Designing a minibinder against a Rhodospirillales cell wall hydrolase

The target is a cell wall hydrolase from Rhodospirillales: MIGQIEFPAPAADLNANDLDVMARTIFGEARGEQYLGQVAVAHVILNRAAAAARYMRKTGKAHKLFGNGRVASVCKVPLQFSCWNTGDPTYEAVTAANLDQLALRRAHFVALACAFGFECDPTLGALHYHTLAVQPAWSRGRSPAAVIGGHKFFNDIP

The starting minibinder is: MKRVRLSPKTKEIAKEFFREQFRRISEDPDEEFKEKVYEFVEVFLRQLDPESVREIVEELKGFDDPELQKILKAVEQ

This is the structural model for those sequences.
Amino acid sequence: MIGQIEFPAPAADLNANDLDVMARTIFGEARGEQYLGQVAVAHVILNRAAAAARYMRKTGKAHKLFGNGRVASVCKVPLQFSCWNTGDPTYEAVTAANLDQLALRRAHFVALACAFGFECDPTLGALHYHTLAVQPAWSRGRSPAAVIGGHKFFNDIP
Amino acid sequence: MKRVRLSPKTKEIAKEFFREQFRRISEDPDEEFKEKVYEFVEVFLRQLDPESVREIVEELKGFDDPELQKILKAVEQ
């Protein structure tokens, strides 16, 4: 029921910087993915932000892995989204990108659409994902909650 | 049916976003992405209070994009 979806109120905590950082993170992590694959990564970002906000409300502290509840904080927690690490191969692409680049415009659309609740979370609340090409130790022995494009998404990592 | 009122900051984000998206939407060869952008703008506008709709429609009226203009007319009534 599209007309009955209650939009999140970005005025609560989403601003232009959060949207841009989120979009650049999607660009760095998933710009080669089809639409649904980019939606999936966007929802991991939002799921982490929600988890960090819950942690902040209960403890008064930023979450060690997911930041302080702001979307930009989630994306820039060290070692979580490697595209923001200065030594990462994608860092220059992410920081230099502009809206003349189609891939960034697509990522901006995905970020805003997901933040406003236009797209449901296809990952079933995932907080972690990895490419199909790797098998991180934390994923061993677990079944992904979703496999979308080139990524496996997990909602059961401690 | 309740309409969502956007804060001034959120309205500015939305106006800038849609302007940038529709300025260059014809350059995207991916029909799925384009279809989603058109669906989103319609769903988004139909949830908003009339003042917010009017402001965003005014931002988008000038684009030579028949699909967009059809949507804008439909949501304004």
């Amino acid at each position: 029921m599209i007309g009955q979806i209650e939009f999140p109120a970005p005025a609560a905590d989403l601003n232009a910087n959060d949207l841009d950082v989120m979009a650049r993170t999607i660009f760095g992590e998933a710009r080669g993915e089809q639409y649904l694959g980019q939606v999936a990564v966007a929802h991991v970002i939002l799921n982490r932000a929600a988890a960090a906000a819950r942690y902040m409300r209960k403890t008064g502290k930023a979450h060690k892995l997911f930041g302080n509840g702001r979307v930009a904080s989630v994306c820039k927690v060290p070692l979580q989204f490697s595209c923001w690490n200065t030594g990462d191969p994608t860092y220059e692409a992410v920081t230099a990108a502009n809206l003349d680049q189609l891939a960034l415009r697509r990522a901006h659309f995905v970020a805003l659409a997901c933040a406003f609740g236009f797209e449901c979370d296809p990952t079933l609340g995932a907080l972690h994902y990895h490419t199909l090409a790797v098998q991180p130790a934390w994923s061993r022995g677990r079944s992904p909650a979703a496999v979308i494009g080139g990524h496996k998404f997990f909602n059961d990592i401690p | 049916m309740k309409r969502v009122r956007l804060s001034p900051k959120t309205k500015e984000i939305a106006k800038e976003f849609f302007r940038e998206q529709f300025r260059r939407i014809s350059e995207d060869p991916d029909e799925e992405f384009k279809e989603k952008v058109y669906e989103f703008v319609e769903v988004f506008l139909r949830q908003l209070d009339p003042e917010s709709v009017r402001e965003i429609v005014e931002e988008l009226k000038g684009f030579d994009d028949p699909e967009l203009q059809k949507i804008l007319k439909a949501v304004e009534q």

All structures and binding outcomes here are computed predictions, not laboratory measurements.

Trial 1. We begin with T10->V+E27->A, both in the binder's first helix. T10 rests against target F116, and E27 forms a salt bridge with target R105. The variant's predicted binding parallels that of the starting design, which stays in place. V10 still meets target F116, while A27 only grazes target L102. Valine resembles threonine in shape, which may explain its fit, and the salt bridge appears dispensable.

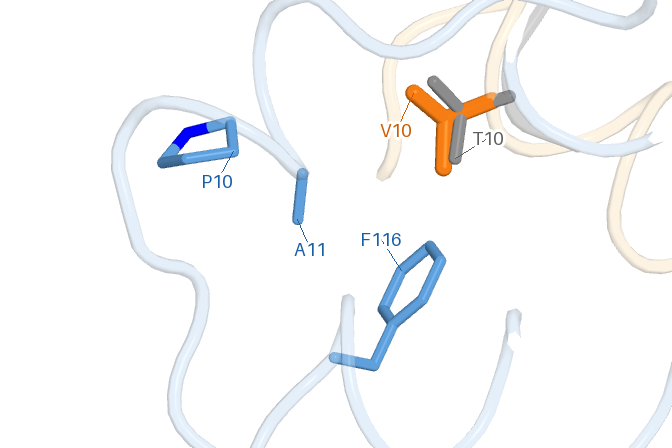
T10->V near target P10, A11 and F116, with the old side chain gray, the new one orange and target residues blue. These views use one predicted model apiece and draw its polar contacts as dashes; the text follows the consensus of the predictions, so the two can differ.

Trial 2. I13->L+F44->H changes a residue in each of the first two helices. I13 touches target N15 and A16, and F44 lies against target F7 and F116. The variant is predicted to bind far worse and is dropped. L13 keeps only target A16, while H44 retains both partners and adds target I5. Binder E27 and Q47 lose their contacts. Polar histidine may suit the target's phenylalanines poorly, though either mutation could be responsible.

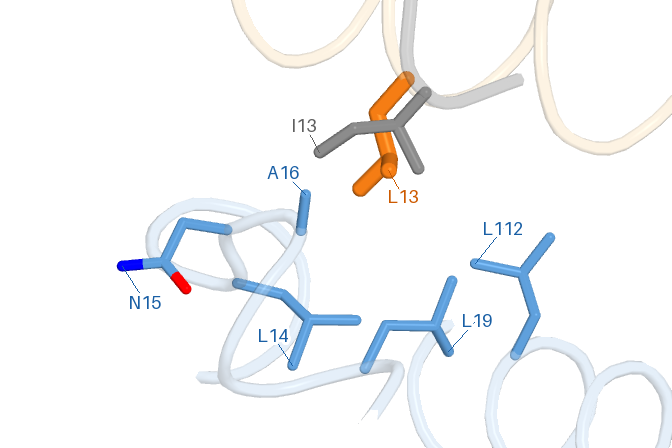
I13->L beside target N15, A16 and L19.

Trial 3. Next comes Q21->M+D28->R. Q21, in the first helix, hydrogen-bonds to the backbone of target R105. D28, in the following loop, touches target L102 and forms a salt bridge with target R106. With these mutations, the binder is expected to grip far more loosely than the best design so far, so neither is kept. No reliable bound arrangement emerges. Plausibly, methionine cannot replace the hydrogen bond, and arginine is repelled by target R106.

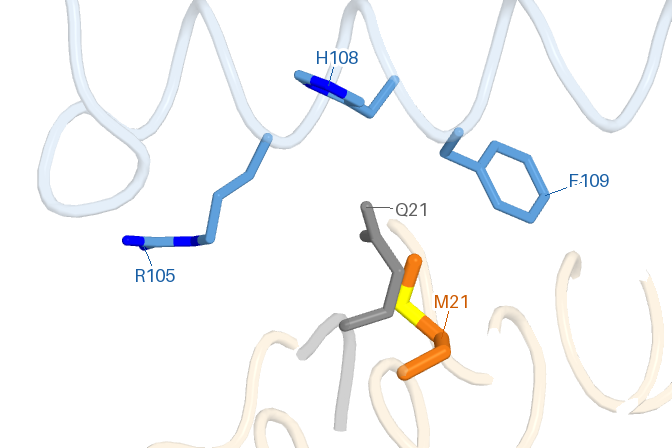
Q21->M with target R105, H108 and F109.

Trial 4. F33->A+F40->K replaces two rings in the second helix. F33 contacts target Y35, R106, F109 and V110, while F40 sits among target F109, L112, A113, F116 and F118. The modelled interaction is greatly weakened, and the pair is discarded. The binder cannot be placed with confidence. Alanine probably leaves a gap and lysine brings charge into a hydrophobic patch, but their effects cannot be separated.

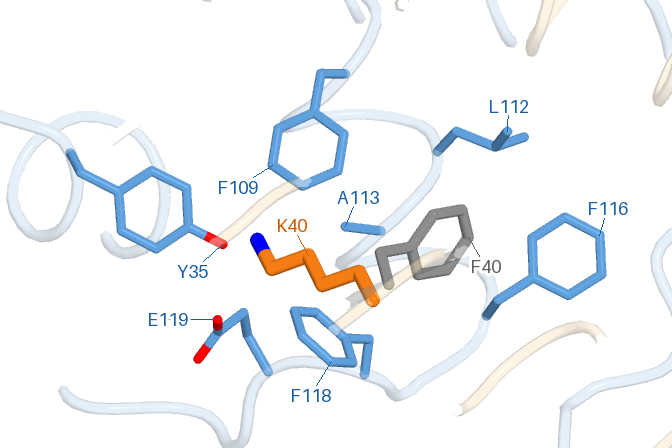
F40->K, overlaid on the earlier design's pose, among target F109, L112, A113, F116 and F118.

Trial 5. In F17->M+E39->F, the first helix gives up a ring that touches target F109 and L112, and the second gains one where E39 meets target F118. Predicted binding is on a par with the best design so far, which is retained. M17 touches only target L112, F39 stays against target F118, and binder K36 loses its salt bridge to target E119. Both positions may tolerate these hydrophobic replacements, or a gain may offset a loss.

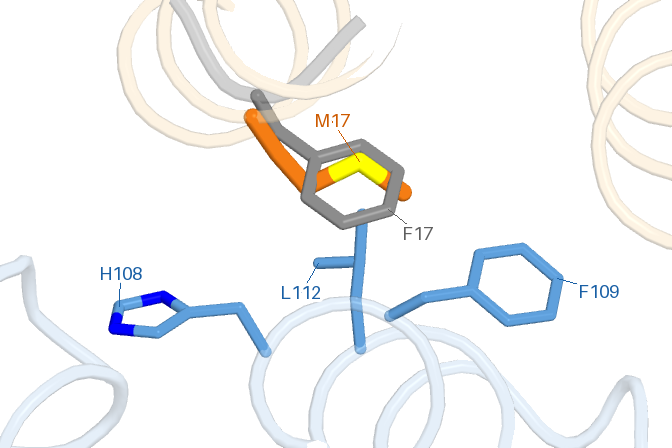
F17->M beside target H108, F109 and L112.

Trial 6. Q21->E+F33->T alters the amide bonded to the backbone of target R105 and the ring lying by target Y35 and F109. The variant is computed to bind far worse and is set aside. E21 scarcely reaches target R105, and T33 only brushes target R106. The binder's loop makes new contacts, including a salt bridge from D30 to target R106. These apparently cannot make up for a missing hydrogen-bond donor and a much smaller side chain.

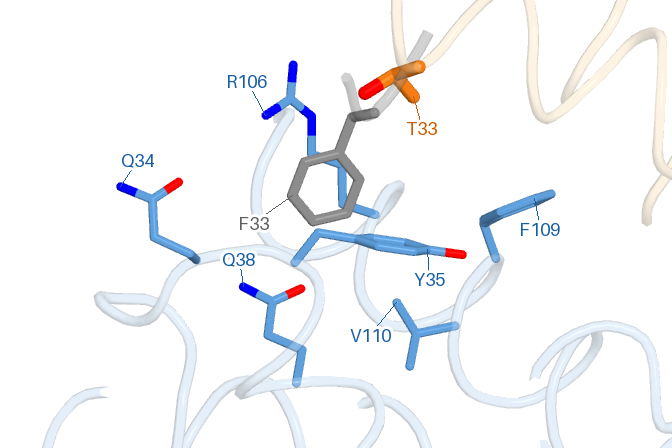
F33->T among target Y35, R106, F109 and V110.

Trial 7. Both mutations of F33->L+V43->E lie in the second helix, where F33 meets target Y35, R106, F109 and V110, and V43 meets target F7 and F118. Once they are made, the predicted grip is looser than in the best design so far, and they are not kept. L33 loses target V110, and E43 loses target F7. Leucine may fill the site less fully than a ring, and a carboxylate probably suits aromatic neighbours poorly.

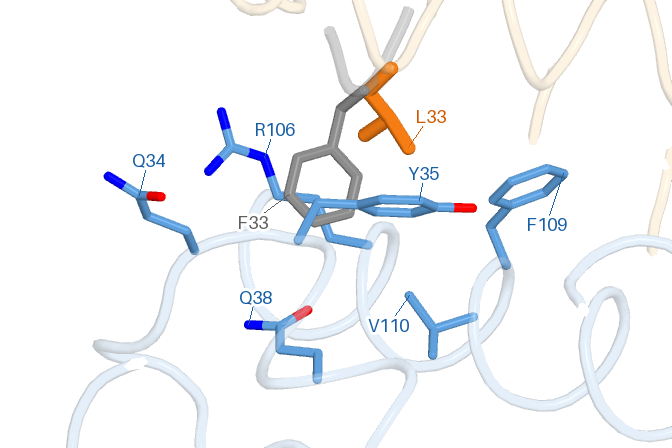
F33->L with target Y35, R106, F109 and V110.

Trial 8. Consider R24->M+E32->Q. R24, in the first helix, forms a salt bridge with target D100 but lies near the like charge of target R105. E32, in the second, just grazes target Y35. The predicted interaction is about preserved, and the starting design remains. M24 touches both former partners, Q32 has no steady contact, and binder E27 loses its salt bridge. Removing an attraction and a repulsion together at position 24 may roughly cancel out.

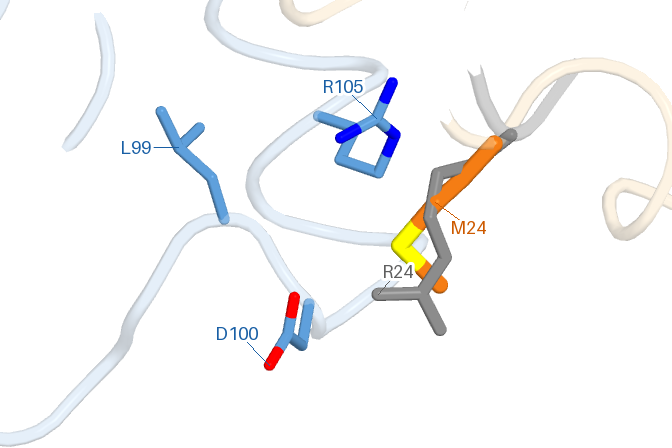
R24->M near target L99, D100 and R105.

Trial 9. D30->N+E32->D changes the loop and the second helix. D30 lightly touches target Q34 and R106, as E32 does target Y35. In predicted binding, the variant falls far below the best design so far and is dropped. The binder adopts a different pose, with neither new residue in steady contact. The faint original contacts do not explain so large an effect.

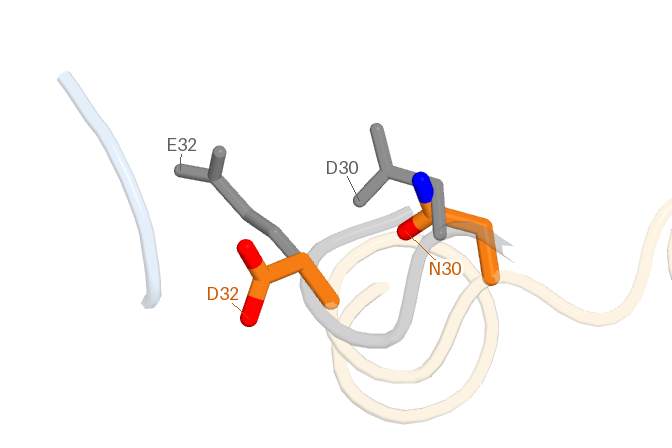
D30->N+E32->D, with the old binder laid onto the new pose and no target residue near enough to draw.

Trial 10. F33->M+E39->M puts two methionines in the second helix, replacing the ring by target Y35 and F109 and the glutamate against target F118. The variant is predicted to bind far worse and is not carried forward. Its placement is too uncertain for contacts to be read. Since position 39 accepts phenylalanine in trial 5, suspicion falls on exchanging the rigid F33 ring for a flexible chain, though this is unproven.

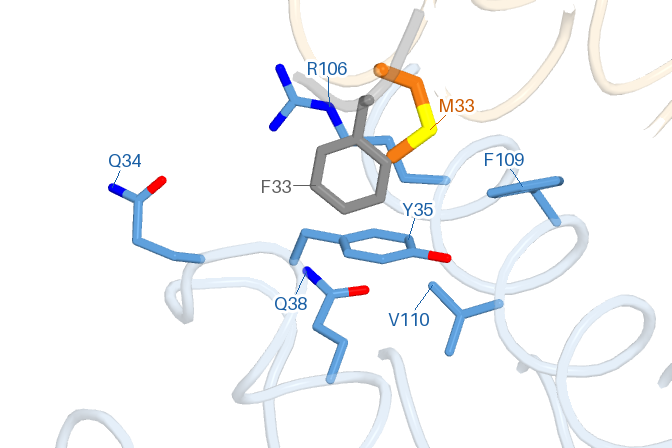
F33->M, overlaid on the earlier design's pose, near target Y35, R106 and F109.

Trial 11. Now take E20->Y+K36->L. E20, in the first helix, touches target L99. K36, in the second, lies along target Y35 and F109 and pairs with target E119. The mutated binder is expected to hold far more loosely than the best design so far, which stands. Y20 adds target H108, while L36 keeps both aromatic neighbours but loses the salt bridge. That bridge also disappears in trial 5 without evident cost, so the lost charge itself or tyrosine's bulk may matter more.

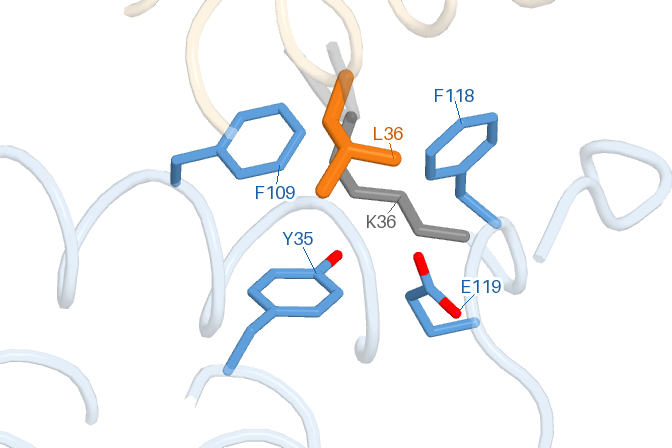
K36->L beside target Y35, F109, F118 and E119.

Trial 12. I13->V+F33->W shrinks the side chain on target N15 and A16 and enlarges the ring by target Y35, R106, F109 and V110. The modelled interaction is essentially maintained, and the starting design stays. V13 keeps only target N15, while W33 retains the old contacts and adds target Q38. Of the replacements at position 33, only this aromatic one comes without a predicted loss, suggesting that the site favors a broad, flat ring.

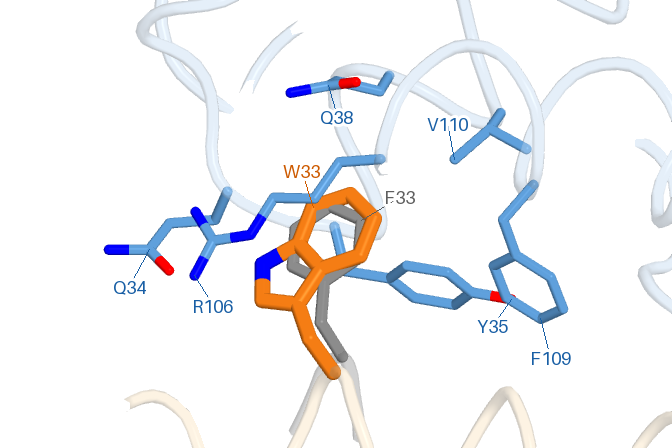
F33->W among target Y35, Q38, R106, F109 and V110.

Trial 13. E32->L+K36->F makes two charged positions in the second helix hydrophobic. E32 skims target Y35, and K36 contacts target Y35, F109 and E119. The variant's computed binding greatly underperforms the best design so far, and both mutations are discarded. No dependable pose is found. As in trial 11, position 36 loses its positive charge near target E119, which may contribute.

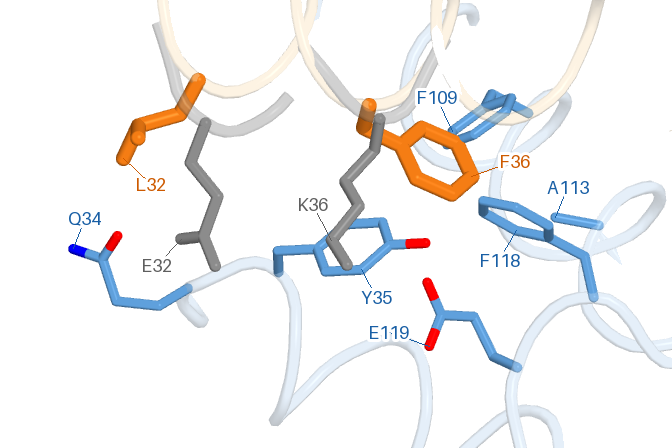
E32->L+K36->F, overlaid on the earlier design's pose, near target Y35, F109 and E119.

Trial 14. V37->L+F40->W enlarges two residues of the second helix. V37 touches target F109, and F40 contacts target F109, L112, A113, F116 and F118. The variant is predicted to bind far worse and is dropped. L37 still meets target F109, but W40 loses target F116. The patch is probably already well filled, so extra bulk may spoil the fit even when it is hydrophobic.

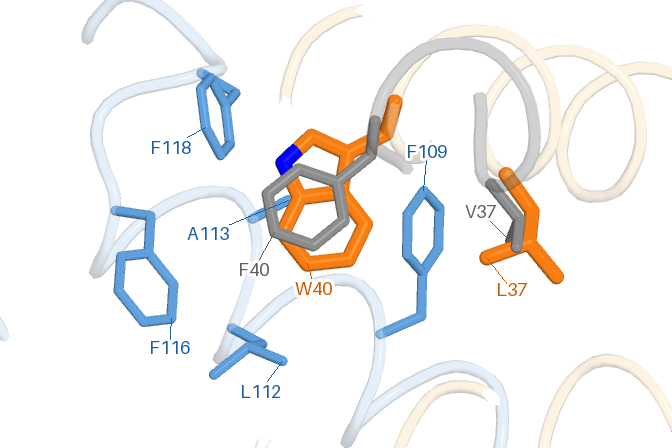
V37->L+F40->W against target F109, L112, A113, F116 and F118.

Trial 15. E20->N+V43->F replaces the first-helix glutamate on target L99 and the second-helix valine by target F7 and F118. With both made, the binder is predicted to grip more tightly, and it becomes the best design so far. N20 stays on target L99, F43 lies against target G117 and F118, and binder F17 gains target H108. The ring may cover this target loop better than valine does, although removing a negative charge near target D100 could also help.

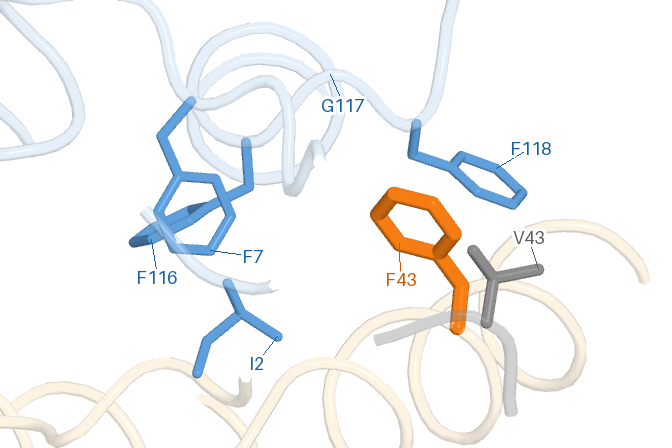
V43->F near target F7, F116, G117 and F118.

Trial 16. R24->E+E32->P is made on the design carrying N20 and F43. There, R24 contacts target D100 and R105, and E32 rests on target Y35. The predicted interaction is weakened, and neither mutation is kept. E24 forms a salt bridge with target R105 but now faces the like charge of target D100, and P32 has no steady contact. The reversal seems to trade one repulsion for another, while proline may disturb the second helix.

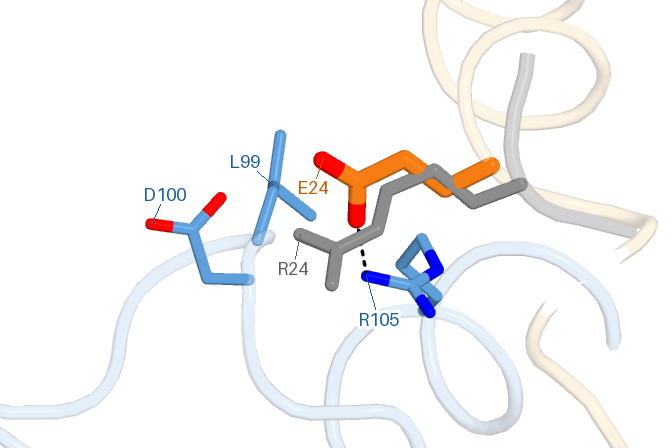
R24->E beside target L99, D100 and R105.

Trial 17. I13->T+K36->R is made on the same design, where I13 touches target N15 and A16, and K36 contacts target Y35, F109, F118 and E119. In predicted binding, the variant outperforms the best design so far and replaces it. T13 keeps its partners, adds target L19 and hydrogen-bonds to the backbone of target A16. Binder T10 gains a hydrogen bond to the backbone of target L14, and binder F17 reaches target L19. R36 leaves target Y35 but retains the salt bridge to target E119. The new hydrogen bonds are a plausible cause, though arginine may contribute.

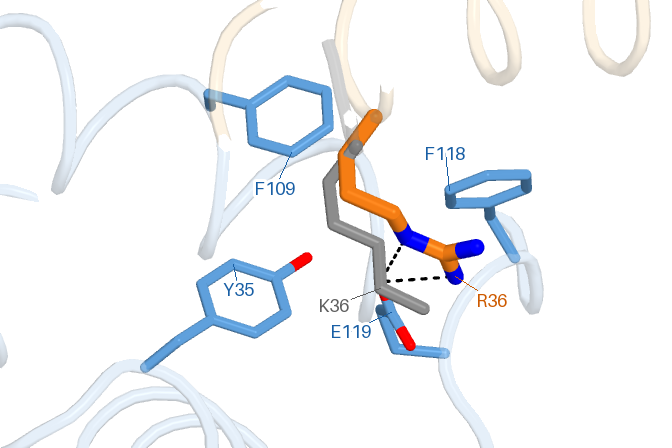
K36->R with target Y35, F109, F118 and E119.

The best design overall carries I13->T+E20->N+K36->R+V43->F and is predicted to bind better than the start: MKRVRLSPKTKETAKEFFRNQFRRISEDPDEEFKERVYEFVEFFLRQLDPESVREIVEELKGFDDPELQKILKAVEQ

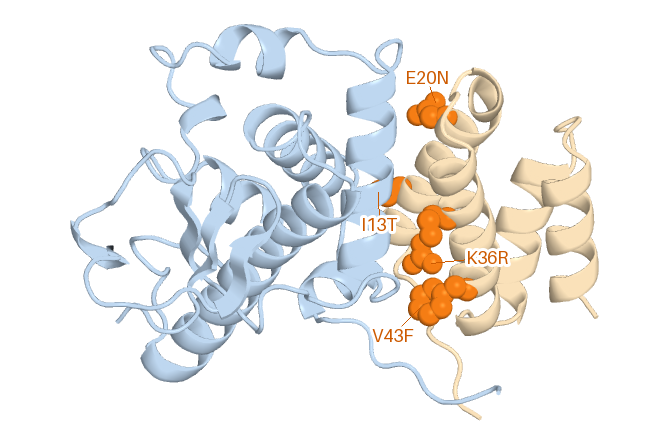
The final complex, with the target pale blue, the binder pale orange and side chains that differ from the start as orange spheres.

What does this target want? Every trial pairs two mutations, so lessons about single positions are inferences. The predictions favor a closely fitted hydrophobic core, with binder F17, V37, F40 and F44 covering the surface around target F109, L112 and F116. They also favor an aromatic ring at binder position 33, against target Y35, R106 and F109, and phenylalanine at 43, against target G117 and F118.

Around this core, the predictions favor matched polar groups: binder T10, T13 and Q21 bonding to the target's backbone, an acidic D28 facing target R106, and a positive side chain at 36 near target E119. A small, neutral asparagine suits binder position 20, while the salt bridges from 24 and 27 appear optional.

The changes to avoid, by these predictions, are charged or polar groups at binder positions 40, 43 and 44, added bulk at 37 and 40 together, loss of the ring at 33, and hydrophobic replacements at 36. Even conservative mutations around binder D30 and E32 deserve caution, since residues that hardly meet the target can still alter the modelled pose.